# A minibinder against DNA polymerase III subunits gamma and tau

The target comes from the gamma and tau subunits of Bacillus DNA polymerase III and may represent a single domain.

Target sequence: MNINENLKIIGRIGTGKTTILKELATKLDNVMVLDFIGEYEDLKELFEGDKLNVINLCNRTCPKVELSKEIIDLAKQHDFVIIDETFYLFAEEVKEFLSFLQQMKEANTKVIASFQTLPPIEIDIEFPQFIMLNQ

Starting design: NILTKEERKELLAEIDELLKELEELYDKIMAEEDGDVDEEDAEEFFELIDEIQDKAEIVVNRAASKKAFLQGAKILHKLEILYKKVKKKLAKN

The 93-residue binder meets the target with its second and third helices. On helix 2, Q53, D54 and E57 gather around target R12. Helix 3 runs from a salt bridge between K66 and target E122, past target F87 and F90, to a polar region where E80 and K84 pair with target K17 and D84. Binder Q53, L79, E80 and Y83 surround target I13.

All structures and binding effects here are computed predictions, not laboratory measurements. Each candidate is built on the best design so far, the baseline, and compared with it.

## Y83F

Binding under Y83F is predicted to be preserved. Both rings rest against target I13 and G14, so the tyrosine hydroxyl appears dispensable. The baseline keeps Y83.

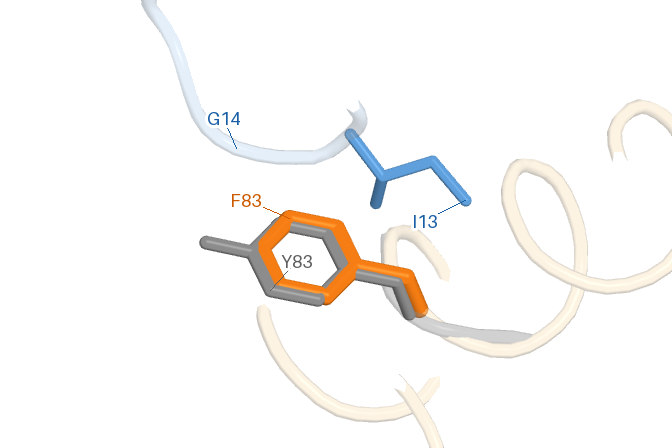
Y83F beside target I13 and G14, with the old side chain gray, the new one orange and target residues blue. These views use one predicted model apiece and draw its polar contacts as dashes; the description keeps to bonds found in a majority of the models.

## I81L

Consider I81L, which tends to leave predicted binding alone. Isoleucine only grazes target I37 and Y88, whereas leucine settles against Y88. Meanwhile, the backbone hydrogen bond from binder L76 to target Q116 disappears. These changes may offset each other, and I81 stays.

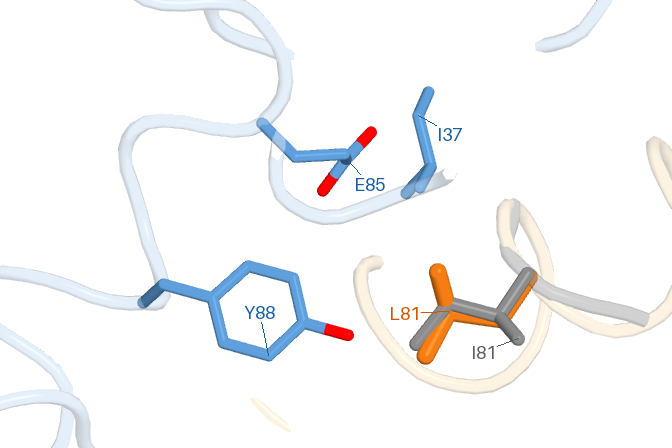
I81L with target I37, E85 and Y88.

## Q53Y

Q53Y makes the modelled binder bind worse. Glutamine lies against target R12 and I13 and hydrogen-bonds to the I13 backbone. Tyrosine still touches both but bonds to target Q116 instead. Binder L79 also loses I13, and binder E80 approaches the like-charged target D84. The ring probably disturbs the fit around I13, and it is not kept.

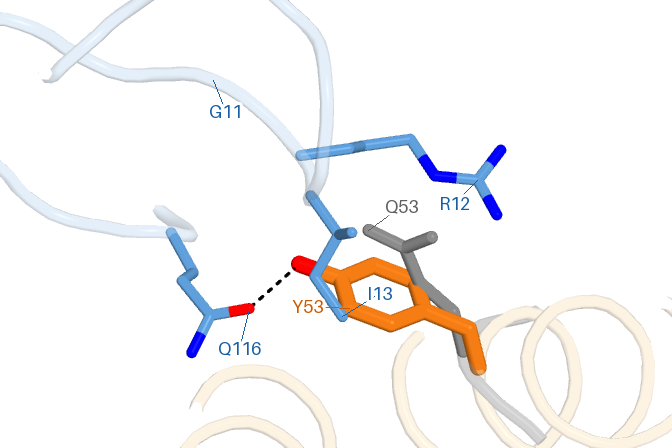
Q53Y with target R12, I13 and Q116.

## Q53H and E57K

Should Q53H and E57K be made, recognition is expected to deteriorate sharply. No reliable bound arrangement emerges, so the new contacts are unknown. Lysine replaces a salt-bridge partner of target R12 with a positive charge, which could repel it, but histidine may also contribute. Neither is kept.

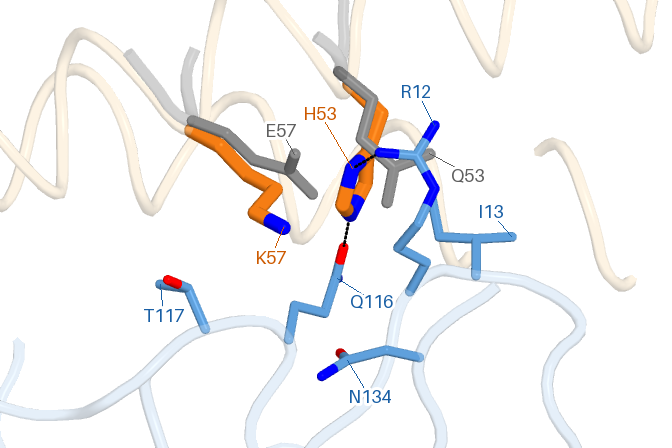
Q53H and E57K near target R12, I13 and Q116.

## L79M and E80N

With L79M and E80N, the binder is predicted to hold the target about as firmly. Flexible methionine maintains leucine's contact with target I13. Asparagine gives up the salt bridge to target K17 and the hydrogen bond to Q116, but replaces an awkward charge beside target E85 with a hydrogen bond. Lost attraction and relieved repulsion may balance. The baseline stands.

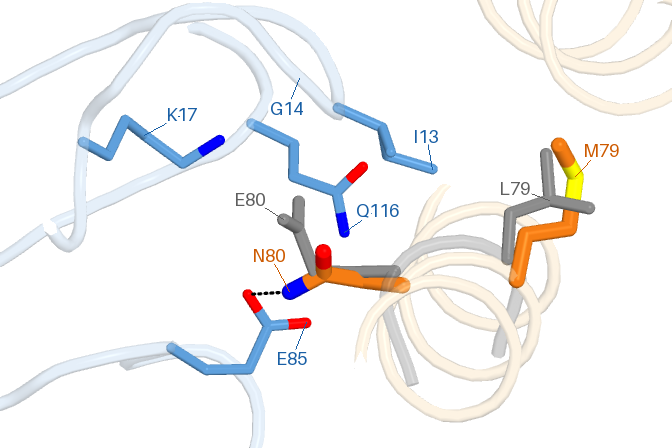
L79M and E80N with target I13, K17, E85 and Q116.

## Q53E and E57Q

Predicted binding under Q53E and E57Q is essentially preserved. The salt bridge to target R12 moves from binder position 57 to 53, where glutamate also retains the bond to the I13 backbone. Q57 hydrogen-bonds to target T117 and the Q116 backbone. R12 apparently accepts a partner from either position, and the baseline is unchanged.

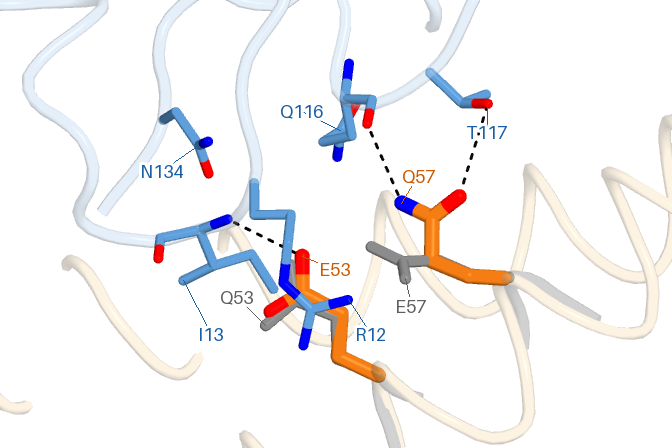
Q53E and E57Q with target R12, I13, Q116 and T117.

## L70F

Consider L70F, which improves predicted binding. Leucine near the start of helix 3 contacts only target F90, while phenylalanine reaches F87, F90, A91 and E92. A broad ring plausibly covers this partly aromatic patch better, outweighing the lost hydrogen bond between binder E80 and target Q116. L70F enters the baseline.

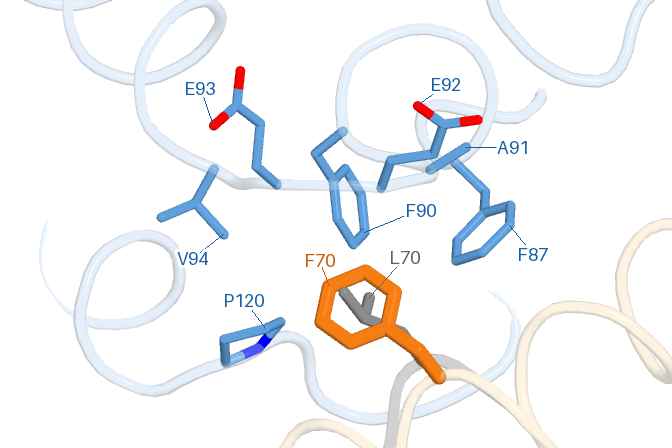
L70F with target F87, F90, A91 and E92.

## Q53E

Q53E alone makes little difference to computed binding. Glutamate has nearly the shape of glutamine and keeps its contacts with target R12 and I13, including the backbone bond. It adds a salt bridge to R12, perhaps redundant because binder D54 and E57 already serve that arginine. Q53 stays.

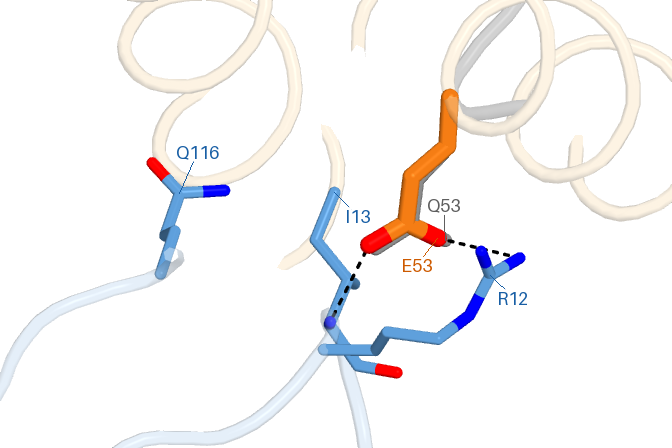
Q53E with target R12, I13 and Q116.

## Q53F and E57A

Should Q53F and E57A be made, predicted recognition falls steeply. Phenylalanine touches target R12, I13 and Q116 but cannot hydrogen-bond to the I13 backbone. Alanine loses the salt bridge to R12 and makes no lasting contact. Binder D50 picks up R12, apparently without making up the loss. The two effects cannot be separated, and the pair is dropped.

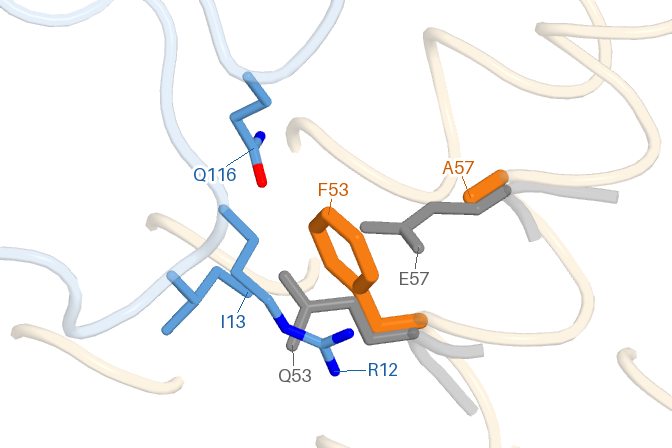
Q53F and E57A with target R12, I13 and Q116.

## A73I

With A73I, the modelled binder holds the target less firmly. Both side chains touch target F87. Binder L76 loses its backbone bond to target Q116, while binder E80 gains a bond to that residue. These contacts do not clearly explain the decline, though a branched side chain may be too bulky here. A73 stays.

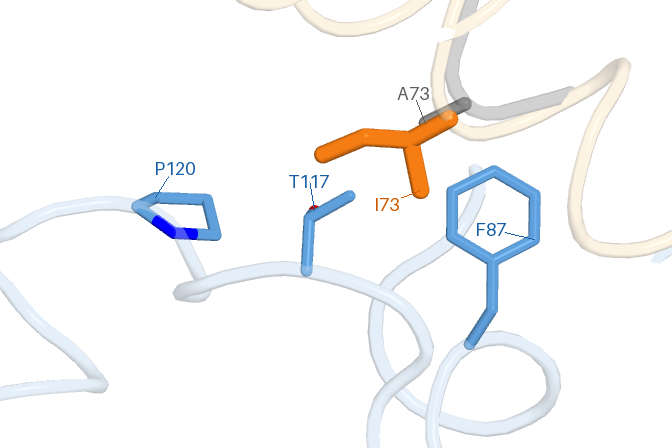
A73I with target F87, T117 and P120.

## L79Y and K84R

Binding under L79Y and K84R is predicted to be impaired. Tyrosine still touches target I13, but binder I49 and Q53 lose their hold on it, including the backbone bond. Arginine trades lysine's links to target T18 and D84 for a salt bridge to target E39. Either change could be responsible, and neither is kept.

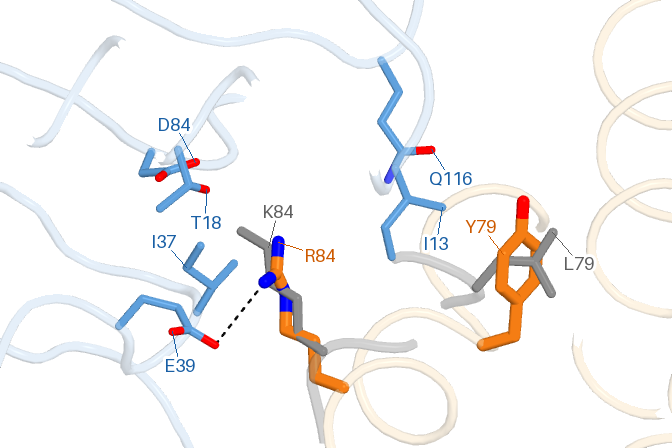
L79Y and K84R with target I13, T18, E39 and D84.

## L79Y

Consider L79Y by itself, which greatly worsens predicted binding. Again tyrosine touches target I13 while binder I49 and Q53 lose it, so that disruption does not require K84R, which may even have softened the decline. Since methionine is tolerated in an earlier pair, the likely problem is a rigid ring crowding its neighbours. L79 stays.

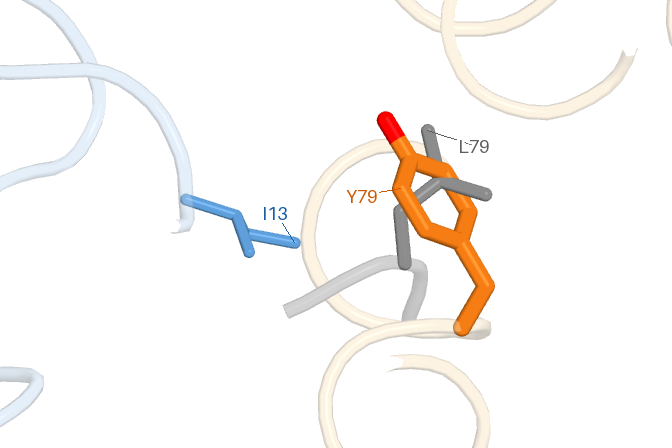
L79Y beside target I13.

## Q53N and L76P

Together, Q53N and L76P make the modelled binder bind far worse. The shorter asparagine touches target R12 but no longer reaches I13. Proline contacts target Q116 without leucine's backbone bond and, lacking an amide hydrogen, may distort helix 3. Both are plausible causes, and the baseline stands.

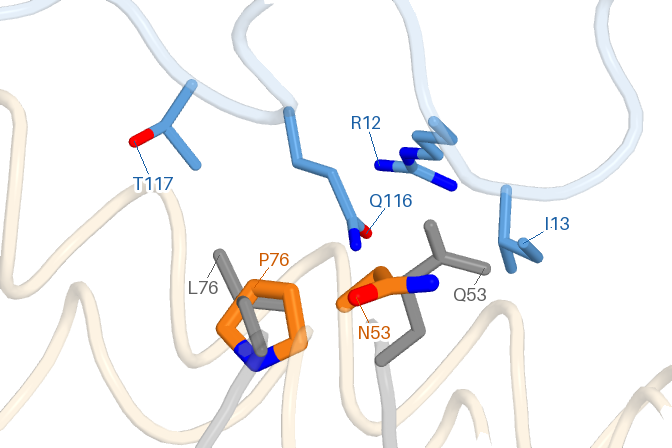
Q53N and L76P with target R12, I13 and Q116.

## F70Y and L76S

Should F70Y and L76S be made, recognition is expected to continue largely unaltered. Tyrosine covers the same target patch as phenylalanine and adds a hydrogen bond to the F90 backbone. Serine retains the bond to target Q116, which uses the binder's backbone and so need not depend on leucine. The pair is not adopted.

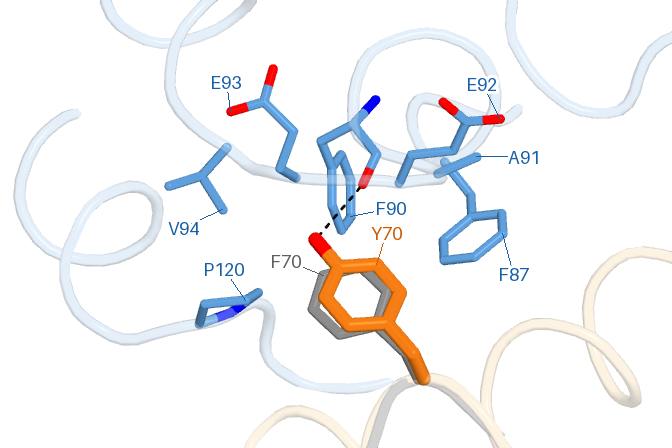
F70Y with target F87, F90, A91 and E92.

## Q53Y and V60Q

With Q53Y and V60Q, the predicted hold on the target is much weaker. Tyrosine again exchanges the bond to the target I13 backbone for one to Q116. Glutamine replaces valine's nonpolar contact with target T117 by a hydrogen bond, and binder E57 loses target R12. V60Q may compound the harm seen with Q53Y, although the baseline has changed since that candidate. Both are dropped.

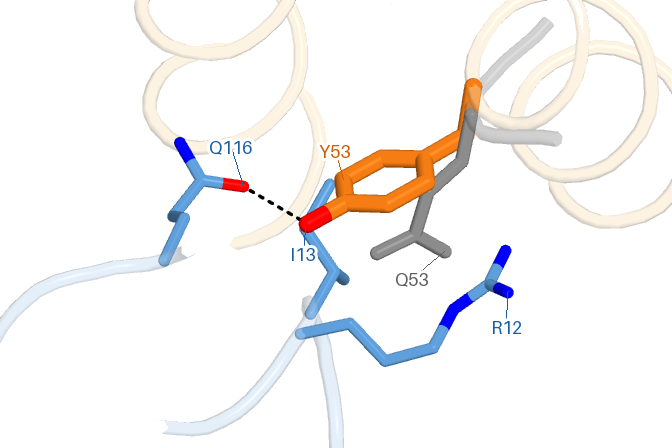
Q53Y with target R12, I13 and Q116.

## K85F and K88R

Binding under K85F and K88R is predicted to improve. The two lysines, near the end of helix 3, merely brush target T61 and G38. Binder F85 now lies against target I37, while binder R88 hydrogen-bonds to the I37 backbone and forms a salt bridge with target E39. The pair appears to extend the interface onto this loop, though neither can be credited alone. Both join L70F in the baseline.

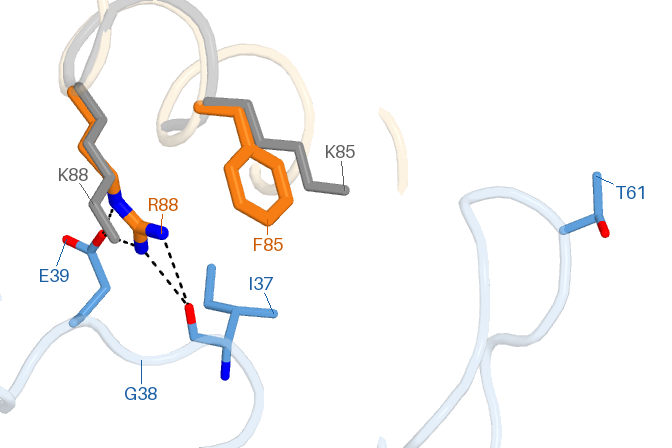
K85F and K88R with target I37, G38, E39 and T61.

## I81V

Consider I81V, which leaves computed binding about where it is. In this baseline isoleucine sits against target I37 and Y88, while the shorter valine only skims them and target R60. Close packing here seems to add little, and I81 stays.

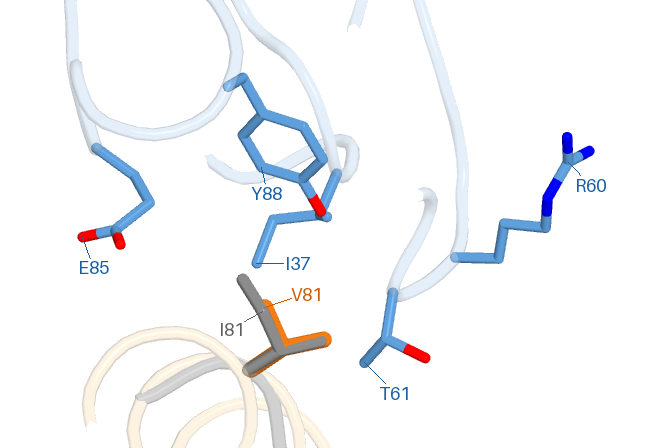
I81V with target I37, R60 and Y88.

## L82R

L82R makes the modelled binder bind no differently. Neither side chain keeps a steady contact with the target, which probably explains why so large a chemical change matters so little. L82 stays.

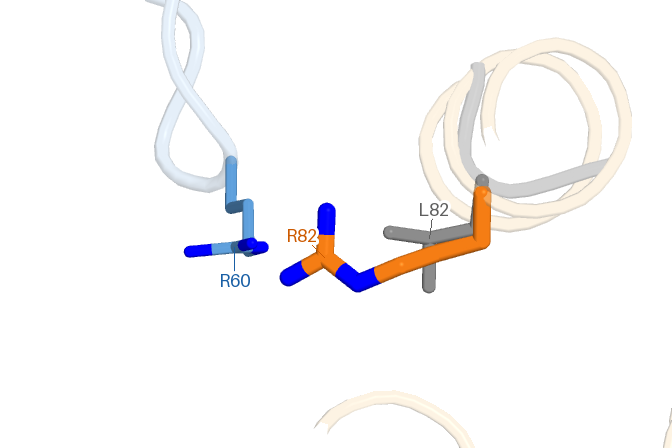
L82R with target R60.

## V60I

Should V60I be made, predicted recognition remains about the same. Isoleucine rests on target T117 as valine does, so its extra carbon finds no new partner. Binder I49 loses contact with target I13 at no evident net cost. V60 stays.

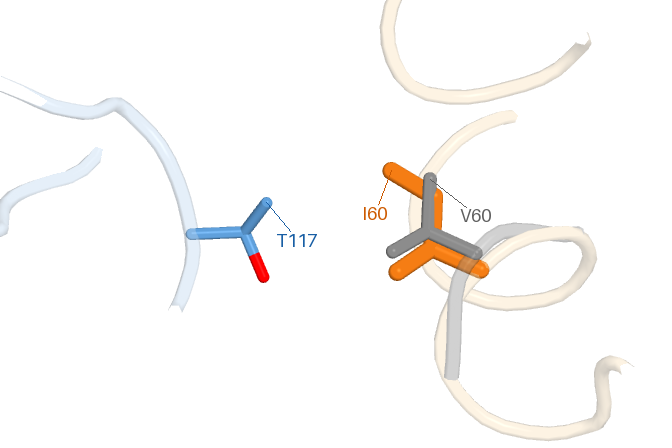
V60I beside target T117.

## The final design

The best design carries L70F, K85F and K88R. It is predicted to bind far better than the starting design, and its interface is modelled with confidence.

Final sequence: NILTKEERKELLAEIDELLKELEELYDKIMAEEDGDVDEEDAEEFFELIDEIQDKAEIVVNRAASKKAFFQGAKILHKLEILYKFVKRKLAKN

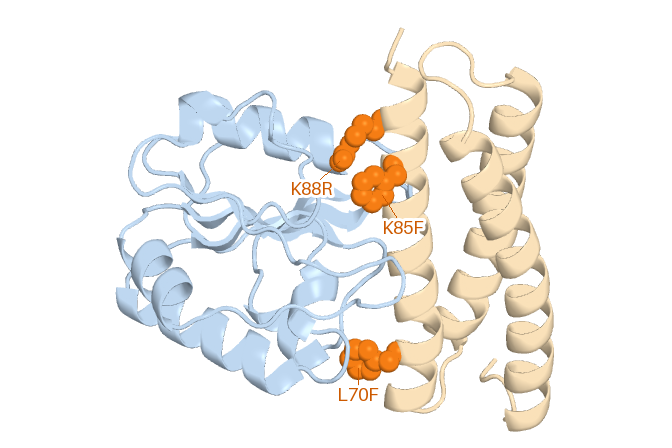
The final complex, with the target pale blue, the binder pale orange and side chains that differ from the start as orange spheres.

## What this target wants from a binder

The predictions favor broad contact toward both ends of helix 3. At binder position 70, an aromatic ring suits the target patch around F87, F90 and A91. At positions 85 and 88, phenylalanine and arginine together suit the loop holding target I37 and E39.

Around target R12 and I13, they favor glutamine or glutamate at binder position 53, able to reach the I13 backbone, with an acidic partner for R12 at 53 or 57. Position 79 suits leucine, or apparently methionine, and position 73 suits the small alanine. Binder K66, F69, H77 and K84 also carry the modelled interface, but none is varied alone. Positions 60, 81 and 83 accept the similar side chains tried, and 82 tolerates a charge.

The predictions argue against tyrosine at binder positions 53 and 79 and isoleucine at 73. Other rings or asparagine at 53, lysine or alanine at 57, glutamine at 60 and proline at 76 also warrant caution, though each appears only in a pair. A new hydrogen bond or salt bridge is no assurance of better predicted binding, especially when it comes at the expense of the fit around target I13.